Side-chain changes in an antibody Fv against a tRNA methyltransferase

The target is a tRNA methyltransferase from Vulcanibacillus modesticaldus, possibly a single domain of it: MNSKLNPITRKFVNQRINTITPAELINLANQYHIPLSIEEAVNIIRILRKEKINIANKHQIMRLIKKIEKVVPPKTFKKIINLLKQF

The starting Fv, numbered sequentially along each chain, is: VH: EVQLQQSGPGLVKPSQTLSLTCAISGDSISGAIILWNWIRQSPSRGLEWLGRTYYISRWRNDYAVSVKSRITINPDTSKNQFSLQLNSVTPEDTAVYYCARSAYEEVGGNIVRGIDVWGQGTMVTVSS VL: QAVVTQPASVSGSPGQSITISCTGTSSDVRDFKYVSWYQQHPGKAPKLIIYEVSNRPSGISYRFSGSKSGNTASLTISGLQAEDEANYYCSSSGSRPSFGGGTKVTVL

Co-folded model of the target and the binder:
């Protein structure tokens, strides 16, 4: 449930998602038991860096999720989706 | 210039452990965003990626599914080296083994490079 | 592991252009973002000649070019020369690297 964060937390998450590096993403995903390869992390970051992201923009987020699905294994994608539901 | 020098025995008996070492010169094993690979080559299977080690906040490993239960790759930062151990070998593990470097570049768009530096290769025969 | 296939051999005369294909057979290779090509002469280690589909490392001749369409990557060698006679391997990396079976190039 990533759509109902309070304004302060939303601002922080927006800042992080727009600046996070592949190495930082691997560390973050590992904390949530989602192992990412270097290649997968780079592909995700390349998708995220093509535009400025606002997590309140549901249309934008859904489009980005569809692109991410294409660059990770299905098992990994399911873990990402399950994690995103908790925010 | 980065160079990789391999060492280790060329003959291993079945059921024993194959152990190889790769010494790195011209680069640090602890370099950010550098991946240290082991790859083998045989006439029957061609080139086969075995695994890699790299440092992102901690040392991490990726292993090929085919050898995952038998392989260990360890860094040795004090010697600027990394090693391969492959347990319970059979004659099907007979191959030329290569250590190799790959990297990705965060500057300039997060470019994933291929395997750009290779060791000289070590022929390992698994035989009685 | 992802499976990629290459033709076993390709031949050409000096000065001609030849093309080597690398085709994915699973969903892991449909997103061919990290295709690399390697040249290997007998008795030597492989040498990287193309990375990320079409990029040449420093020191690699402009005669080598790479491209992709769908789940097929291609290596083209133009102006074929005797020293181009070697084995050529493609690799694809979704989550982990995987190599093709190799293509022997013969210069007639």

All structures and binding effects here are computer predictions, not measurements.

The first candidate carries VL p.Glu52Gln and ranks far lower than the starting design. In CDR-L2, Glu52 forms a salt bridge with target Arg46. Glutamine has nearly the same shape but no charge, and with it no reliable binding pose emerges. The charge pair therefore seems to be an anchor, and the starting design remains the incumbent.

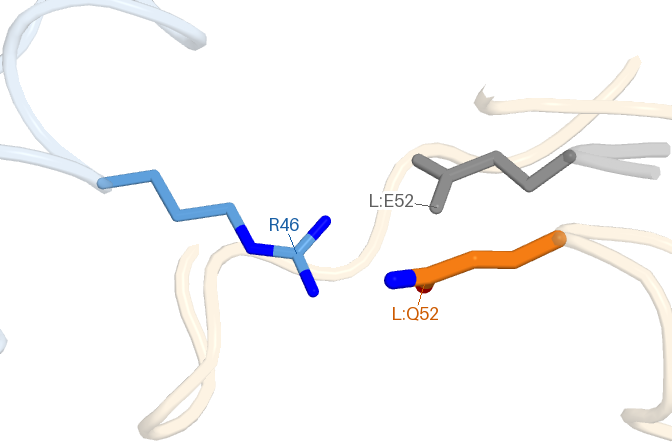
VL p.Glu52Gln beside target Arg46, with the old side chain in gray, the new one in orange and the target in blue. Throughout, dashed lines are the polar contacts of just the one model drawn; only those that persist from model to model count as bonds in the text.

Combining VH p.Ile111Leu and p.Val112Leu in CDR-H3 is predicted to stabilize the complex. Residue 111 only grazes target Arg46, before and after. Val112 rests against target Val42, while the longer leucine also reaches target Glu39. Meanwhile VH Ile33 takes over from VH Tyr104 against target Ile38. Fuller packing at 112 is a plausible cause, though neither change is tested alone. Both enter the incumbent.

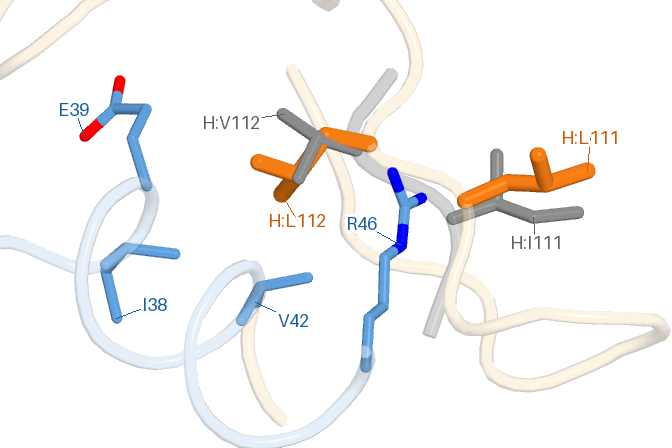
VH p.Ile111Leu and p.Val112Leu with target Ile38, Glu39, Val42 and Arg46.

With VH p.Ser57Thr and p.Arg60Thr, the candidate ranks far below the incumbent and is discarded. Both original CDR-H2 residues hydrogen-bond to target Asn27, and the altered Fv cannot be placed with confidence. Threonine is much shorter than arginine and bulkier than serine, so lost reach or crowding could each be responsible.

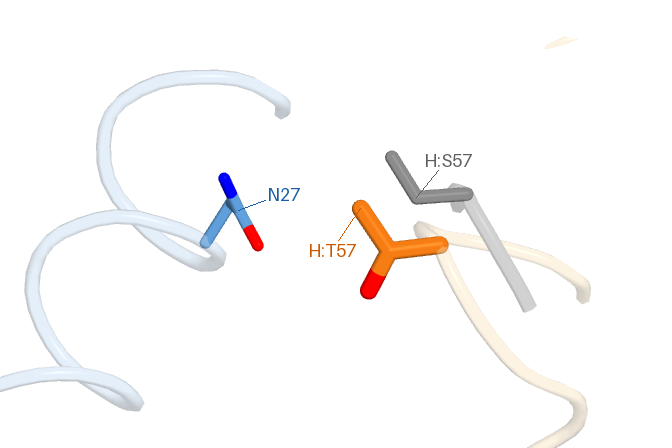
VH p.Ser57Thr near target Asn27.

Next come VH p.Arg52Gln and VL p.Ser93Gly, together predicted to destabilize the complex strongly. Both sites face target Glu39. The salt bridge from Arg52 in CDR-H2 disappears, and glycine in CDR-L3 cannot supply the hydrogen bond and packing of Ser93. VL Ser95 picks up hydrogen bonds to Glu39, but packing on target Val42 and Asn43 thins. Glu39 probably needs its original partners, and the incumbent keeps them.

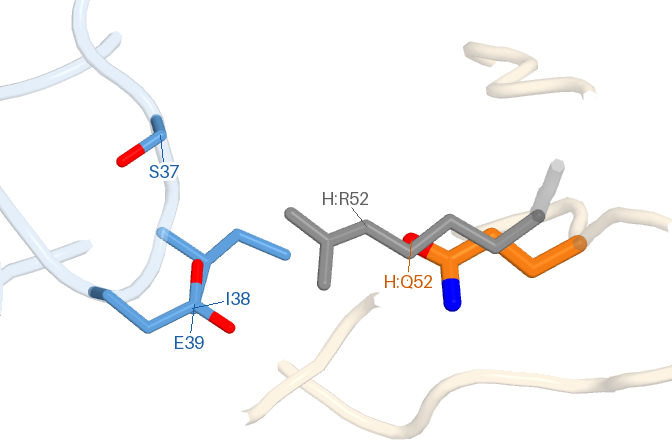
VH p.Arg52Gln with target Ser37, Ile38 and Glu39.

VH p.Ile33Asn, in CDR-H1, ranks higher and becomes the incumbent. The isoleucine lies against target Ile38, whereas the asparagine makes no lasting contact. However, VH Tyr104 returns to Ile38, and VH Glu106 settles against target Thr21 and Pro22. Giving up a hydrophobic contact may pay here because it lets CDR-H3 sit better.

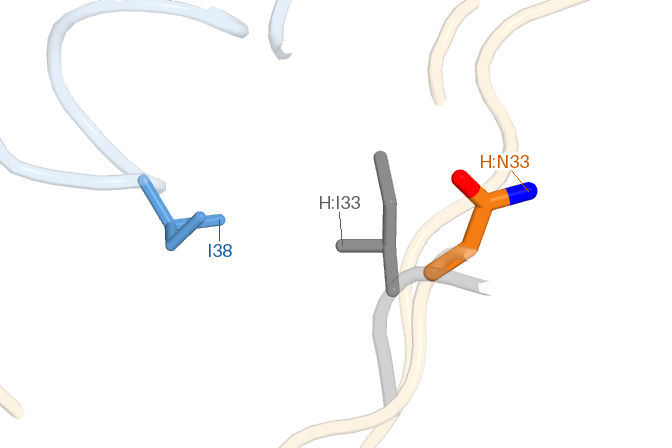
VH p.Ile33Asn near target Ile38.

The candidate with VH p.Ile115Met ranks about level with the incumbent and is not kept. Neither side chain at this CDR-H3 position holds a contact with the target, which fits the indifference. A hydrogen bond from VL Tyr34 to target Arg46 drops out at no evident cost.

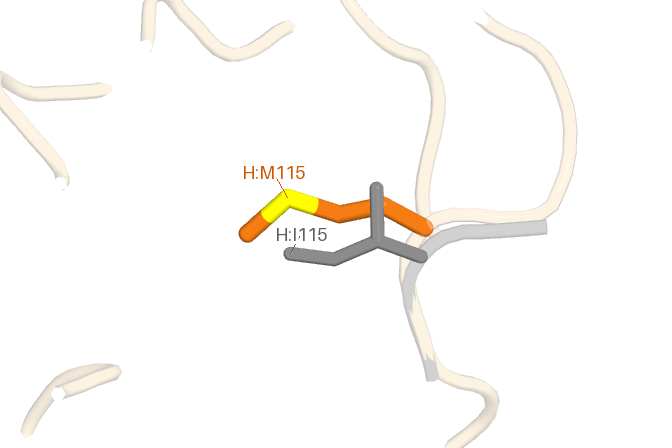
VH p.Ile115Met, with no target residue near enough to draw.

Pairing VH p.Arg58Ser with VL p.Lys33Glu is predicted to destabilize the complex. In CDR-H2, Arg58 only brushes target Asn30, and serine loses even that. In CDR-L1, Lys33 has no steady partner, while glutamate gains packing and a salt bridge with target Arg46. Some packing appears elsewhere, but the backbone hydrogen bond between VH Asn110 and Arg46 goes. The new acid may disturb an arginine that is already well held, although the serine could also be to blame. The pair is dropped.

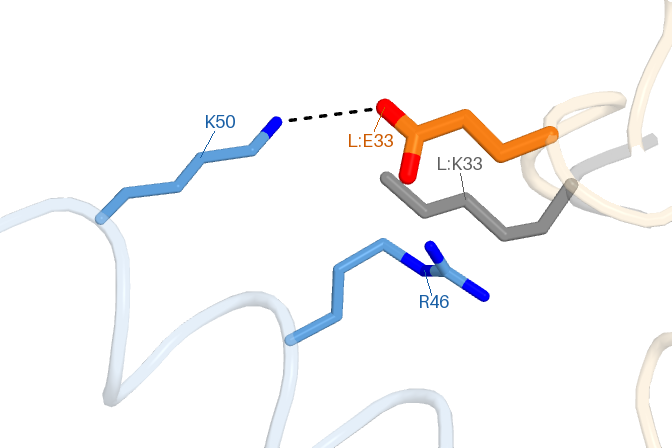
VL p.Lys33Glu with target Arg46 and Lys50, the old binder superimposed on the new pose.

VH p.Gly109Arg leaves the ranking essentially unchanged. This CDR-H3 glycine lies at the edge of contact with target Arg46. With arginine there, the backbone at 109 hydrogen-bonds to Arg46 while that of VH Asn110 lets go, and nearby packing is reshuffled. This looks like an even trade that makes little use of the new side chain, so the incumbent stands.

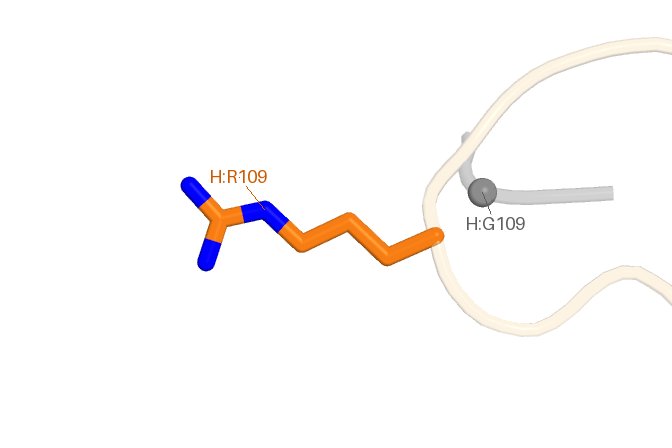
VH p.Gly109Arg, shown without any target residue.

For VH p.Leu111Glu with VL p.Ser95Arg, no clear change in stability is predicted. Residue 111 remains marginal to target Arg46. In CDR-L3, Ser95 has a backbone hydrogen bond with target Ser37 and a hydrogen bond to target Glu40. Arginine instead forms a salt bridge with Glu40, hydrogen-bonds to the backbone of target Pro35 and packs against target Pro73. The new contacts may merely replace the old, or the two changes may cancel. Neither is retained.

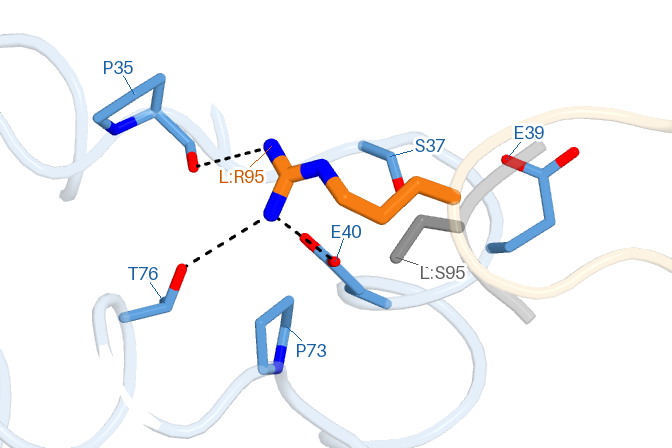
VL p.Ser95Arg among target Pro35, Ser37, Glu39, Glu40 and Pro73.

A candidate bearing VL p.Tyr34Phe, p.Ser93Glu and p.Ser95Asp ranks lower. Without the tyrosine hydroxyl, position 34 in CDR-L1 loses its hydrogen bonds to target Asn43 and Arg46 and packs only against Arg46. Glu93 now sits close to target Glu39, and Asp95 close to target Glu40, where the serines had made favorable contacts. Repulsion between like charges is the likeliest explanation, though the changes are not separated. The incumbent is unaltered.

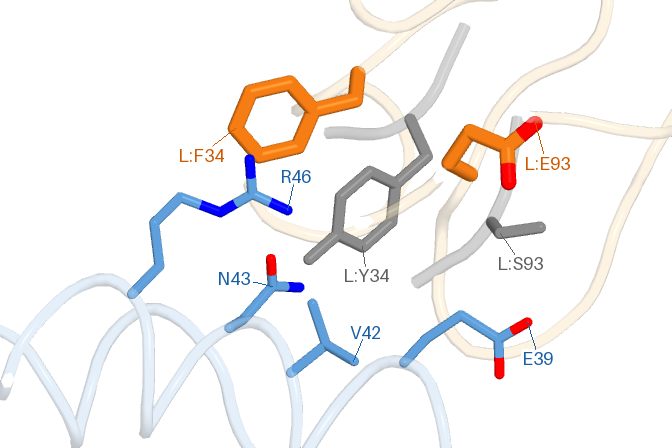
VL p.Tyr34Phe and p.Ser93Glu with target Glu39, Val42, Asn43 and Arg46.

VL p.Phe32Leu, p.Lys33Leu and p.Tyr34Phe, all in CDR-L1, are jointly predicted to stabilize the complex. Residue 32 stays off the target, and Leu33 only skims target Asn43 and Val71. Phe34 again gives up the hydrogen bonds of tyrosine, but now lies against target Glu39, Val42 and Asn43. VL Val29 gains target Lys70 and VL Ser93 hydrogen-bonds to Glu39, while VH Leu112 leaves Val42. The less polar loop may seat better, but no single change can take the credit. Since phenylalanine is tolerated here, the acids look more responsible for the previous result. All three changes join the incumbent.

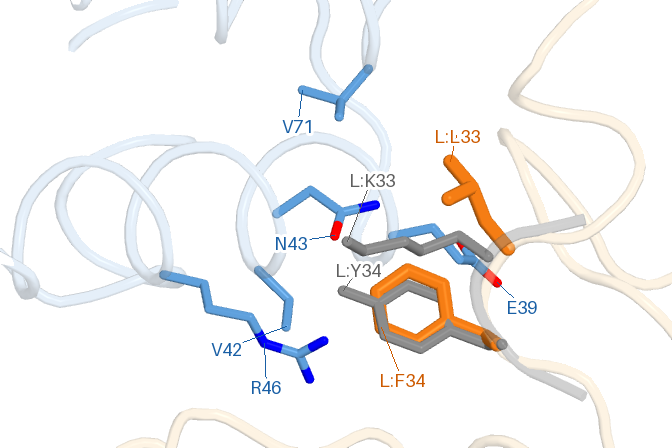
VL p.Lys33Leu and p.Tyr34Phe with target Glu39, Val42, Asn43, Arg46 and Val71.

With VH p.Asn110Val in CDR-H3, the rank hardly moves. The backbone hydrogen bond to target Arg46 survives, as it needs no particular side chain. Valine adds packing against target Pro22, Val42 and Arg46, while VL Arg30 slips off target Pro73. The contacts do not make clear why the added packing brings no gain. Asparagine stays.

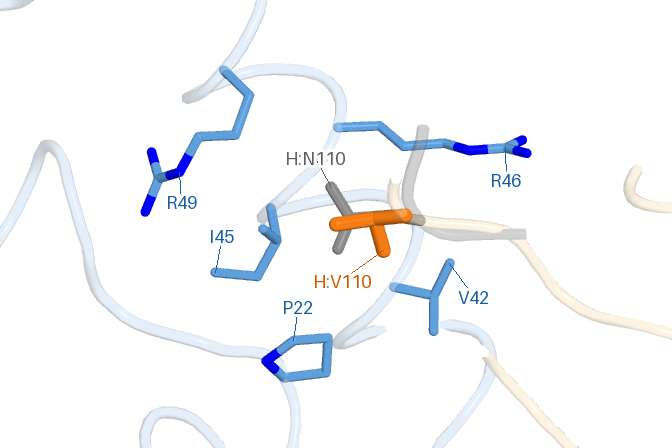
VH p.Asn110Val with target Pro22, Val42, Ile45, Arg46 and Arg49.

The CDR-H2 combination VH p.Ile56Gln, p.Arg58Thr and p.Arg60His ranks far lower and is set aside. Gln56 packs against target Ala23 as isoleucine does, and Thr58 loses only a faint touch on target Asn30. His60, however, lacks the hydrogen bonds of arginine to target Asn27 and Asn30, and merely grazes Ile26 and Asn30. VH Tyr54 also leaves target Ile38, and VH Glu106 loses its bond to the Ala23 backbone. Both candidates that shorten Arg60 fall steeply, suggesting that its reach matters, although neither isolates it.

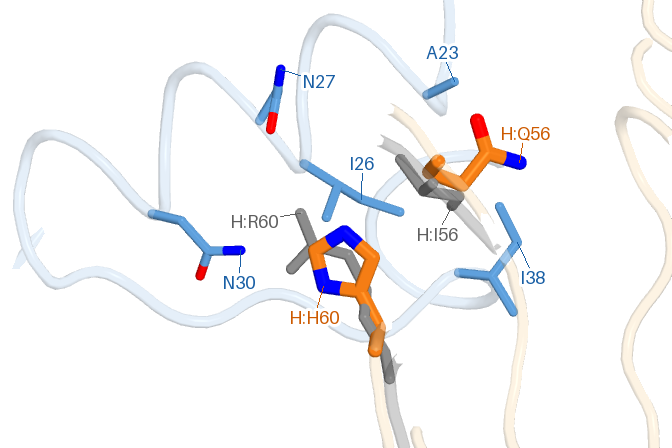
VH p.Ile56Gln and p.Arg60His with target Ala23, Ile26, Asn27, Asn30 and Ile38.

VH p.Ile115Met, now tried on the newer incumbent, again ranks about the same. Both side chains still lack a steady target contact, so the position appears to contribute little, and isoleucine remains.

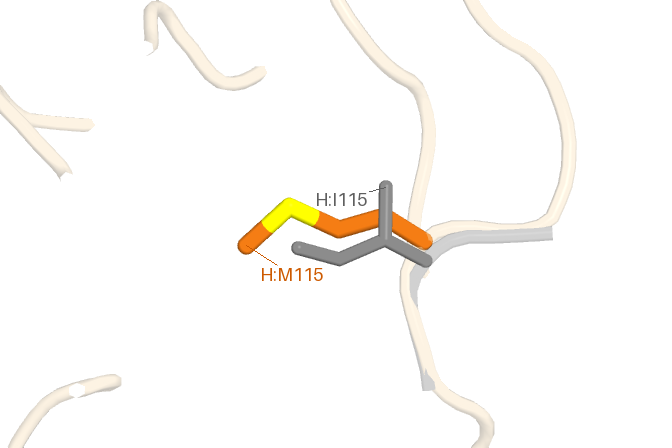
VH p.Ile115Met on the newer background, with the target too distant to draw.

VH p.Glu106Asp is predicted to have no appreciable effect on stability. In CDR-H3, glutamate packs against target Thr21 and Pro22 and hydrogen-bonds to the backbone of target Ala23. The shorter aspartate keeps the packing without the hydrogen bond, which therefore seems dispensable. The change is not adopted.

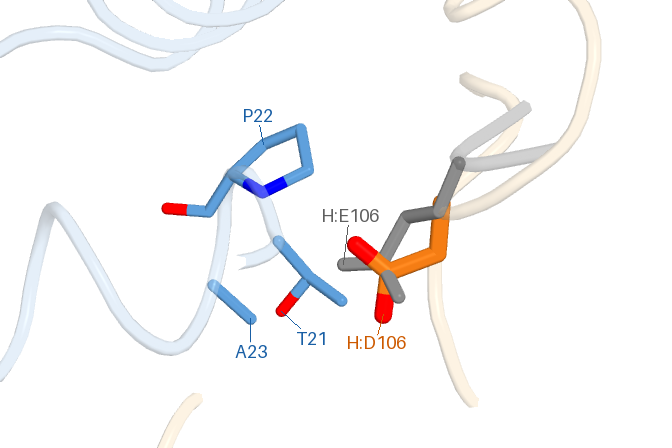
VH p.Glu106Asp with target Thr21, Pro22 and Ala23.

The best design overall carries VH p.Ile33Asn, p.Ile111Leu and p.Val112Leu with VL p.Phe32Leu, p.Lys33Leu and p.Tyr34Phe. It ranks far higher than the starting design, and its interface is predicted with confidence.

Its sequence is: VH: EVQLQQSGPGLVKPSQTLSLTCAISGDSISGANILWNWIRQSPSRGLEWLGRTYYISRWRNDYAVSVKSRITINPDTSKNQFSLQLNSVTPEDTAVYYCARSAYEEVGGNLLRGIDVWGQGTMVTVSS VL: QAVVTQPASVSGSPGQSITISCTGTSSDVRDLLFVSWYQQHPGKAPKLIIYEVSNRPSGISYRFSGSKSGNTASLTISGLQAEDEANYYCSSSGSRPSFGGGTKVTVL

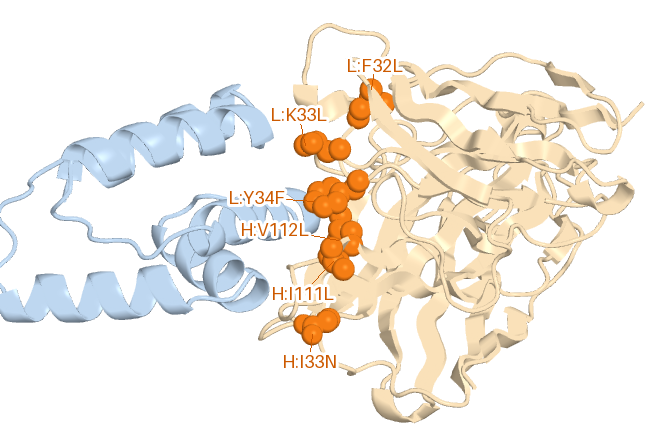
The whole final complex, with the target in pale blue, the binder in pale orange and the side chains that differ from the start as orange spheres.

Against this target, the predictions favor keeping a set of polar anchors. The clearest is an acid at VL 52 for target Arg46, which the backbone at VH 109 and 110 also holds. Evidence from combined changes supports arginine at VH 52 and serine at VL 93 for target Glu39, and serine at VH 57 and arginine at VH 60 for target Asn27, with that arginine also reaching Asn30. VL 95 appears to accept serine or arginine opposite target Glu40.

Between the anchors, the predictions favor nonpolar packing: VH Leu35, Tyr54 and Tyr104 around target Ile38, VH Leu112 against target Glu39, and VL Phe34, in a less polar CDR-L1, over target Glu39, Val42 and Asn43. Asparagine is preferred to isoleucine at VH 33, while the changes tried at VH 106, 109, 110 and 115 make little difference. The predictions argue against neutralizing either anchoring salt bridge, shortening VH Arg60, or placing acids at VL 93 and 95 beside the target's glutamates, and they give no support to adding another acid for target Arg46.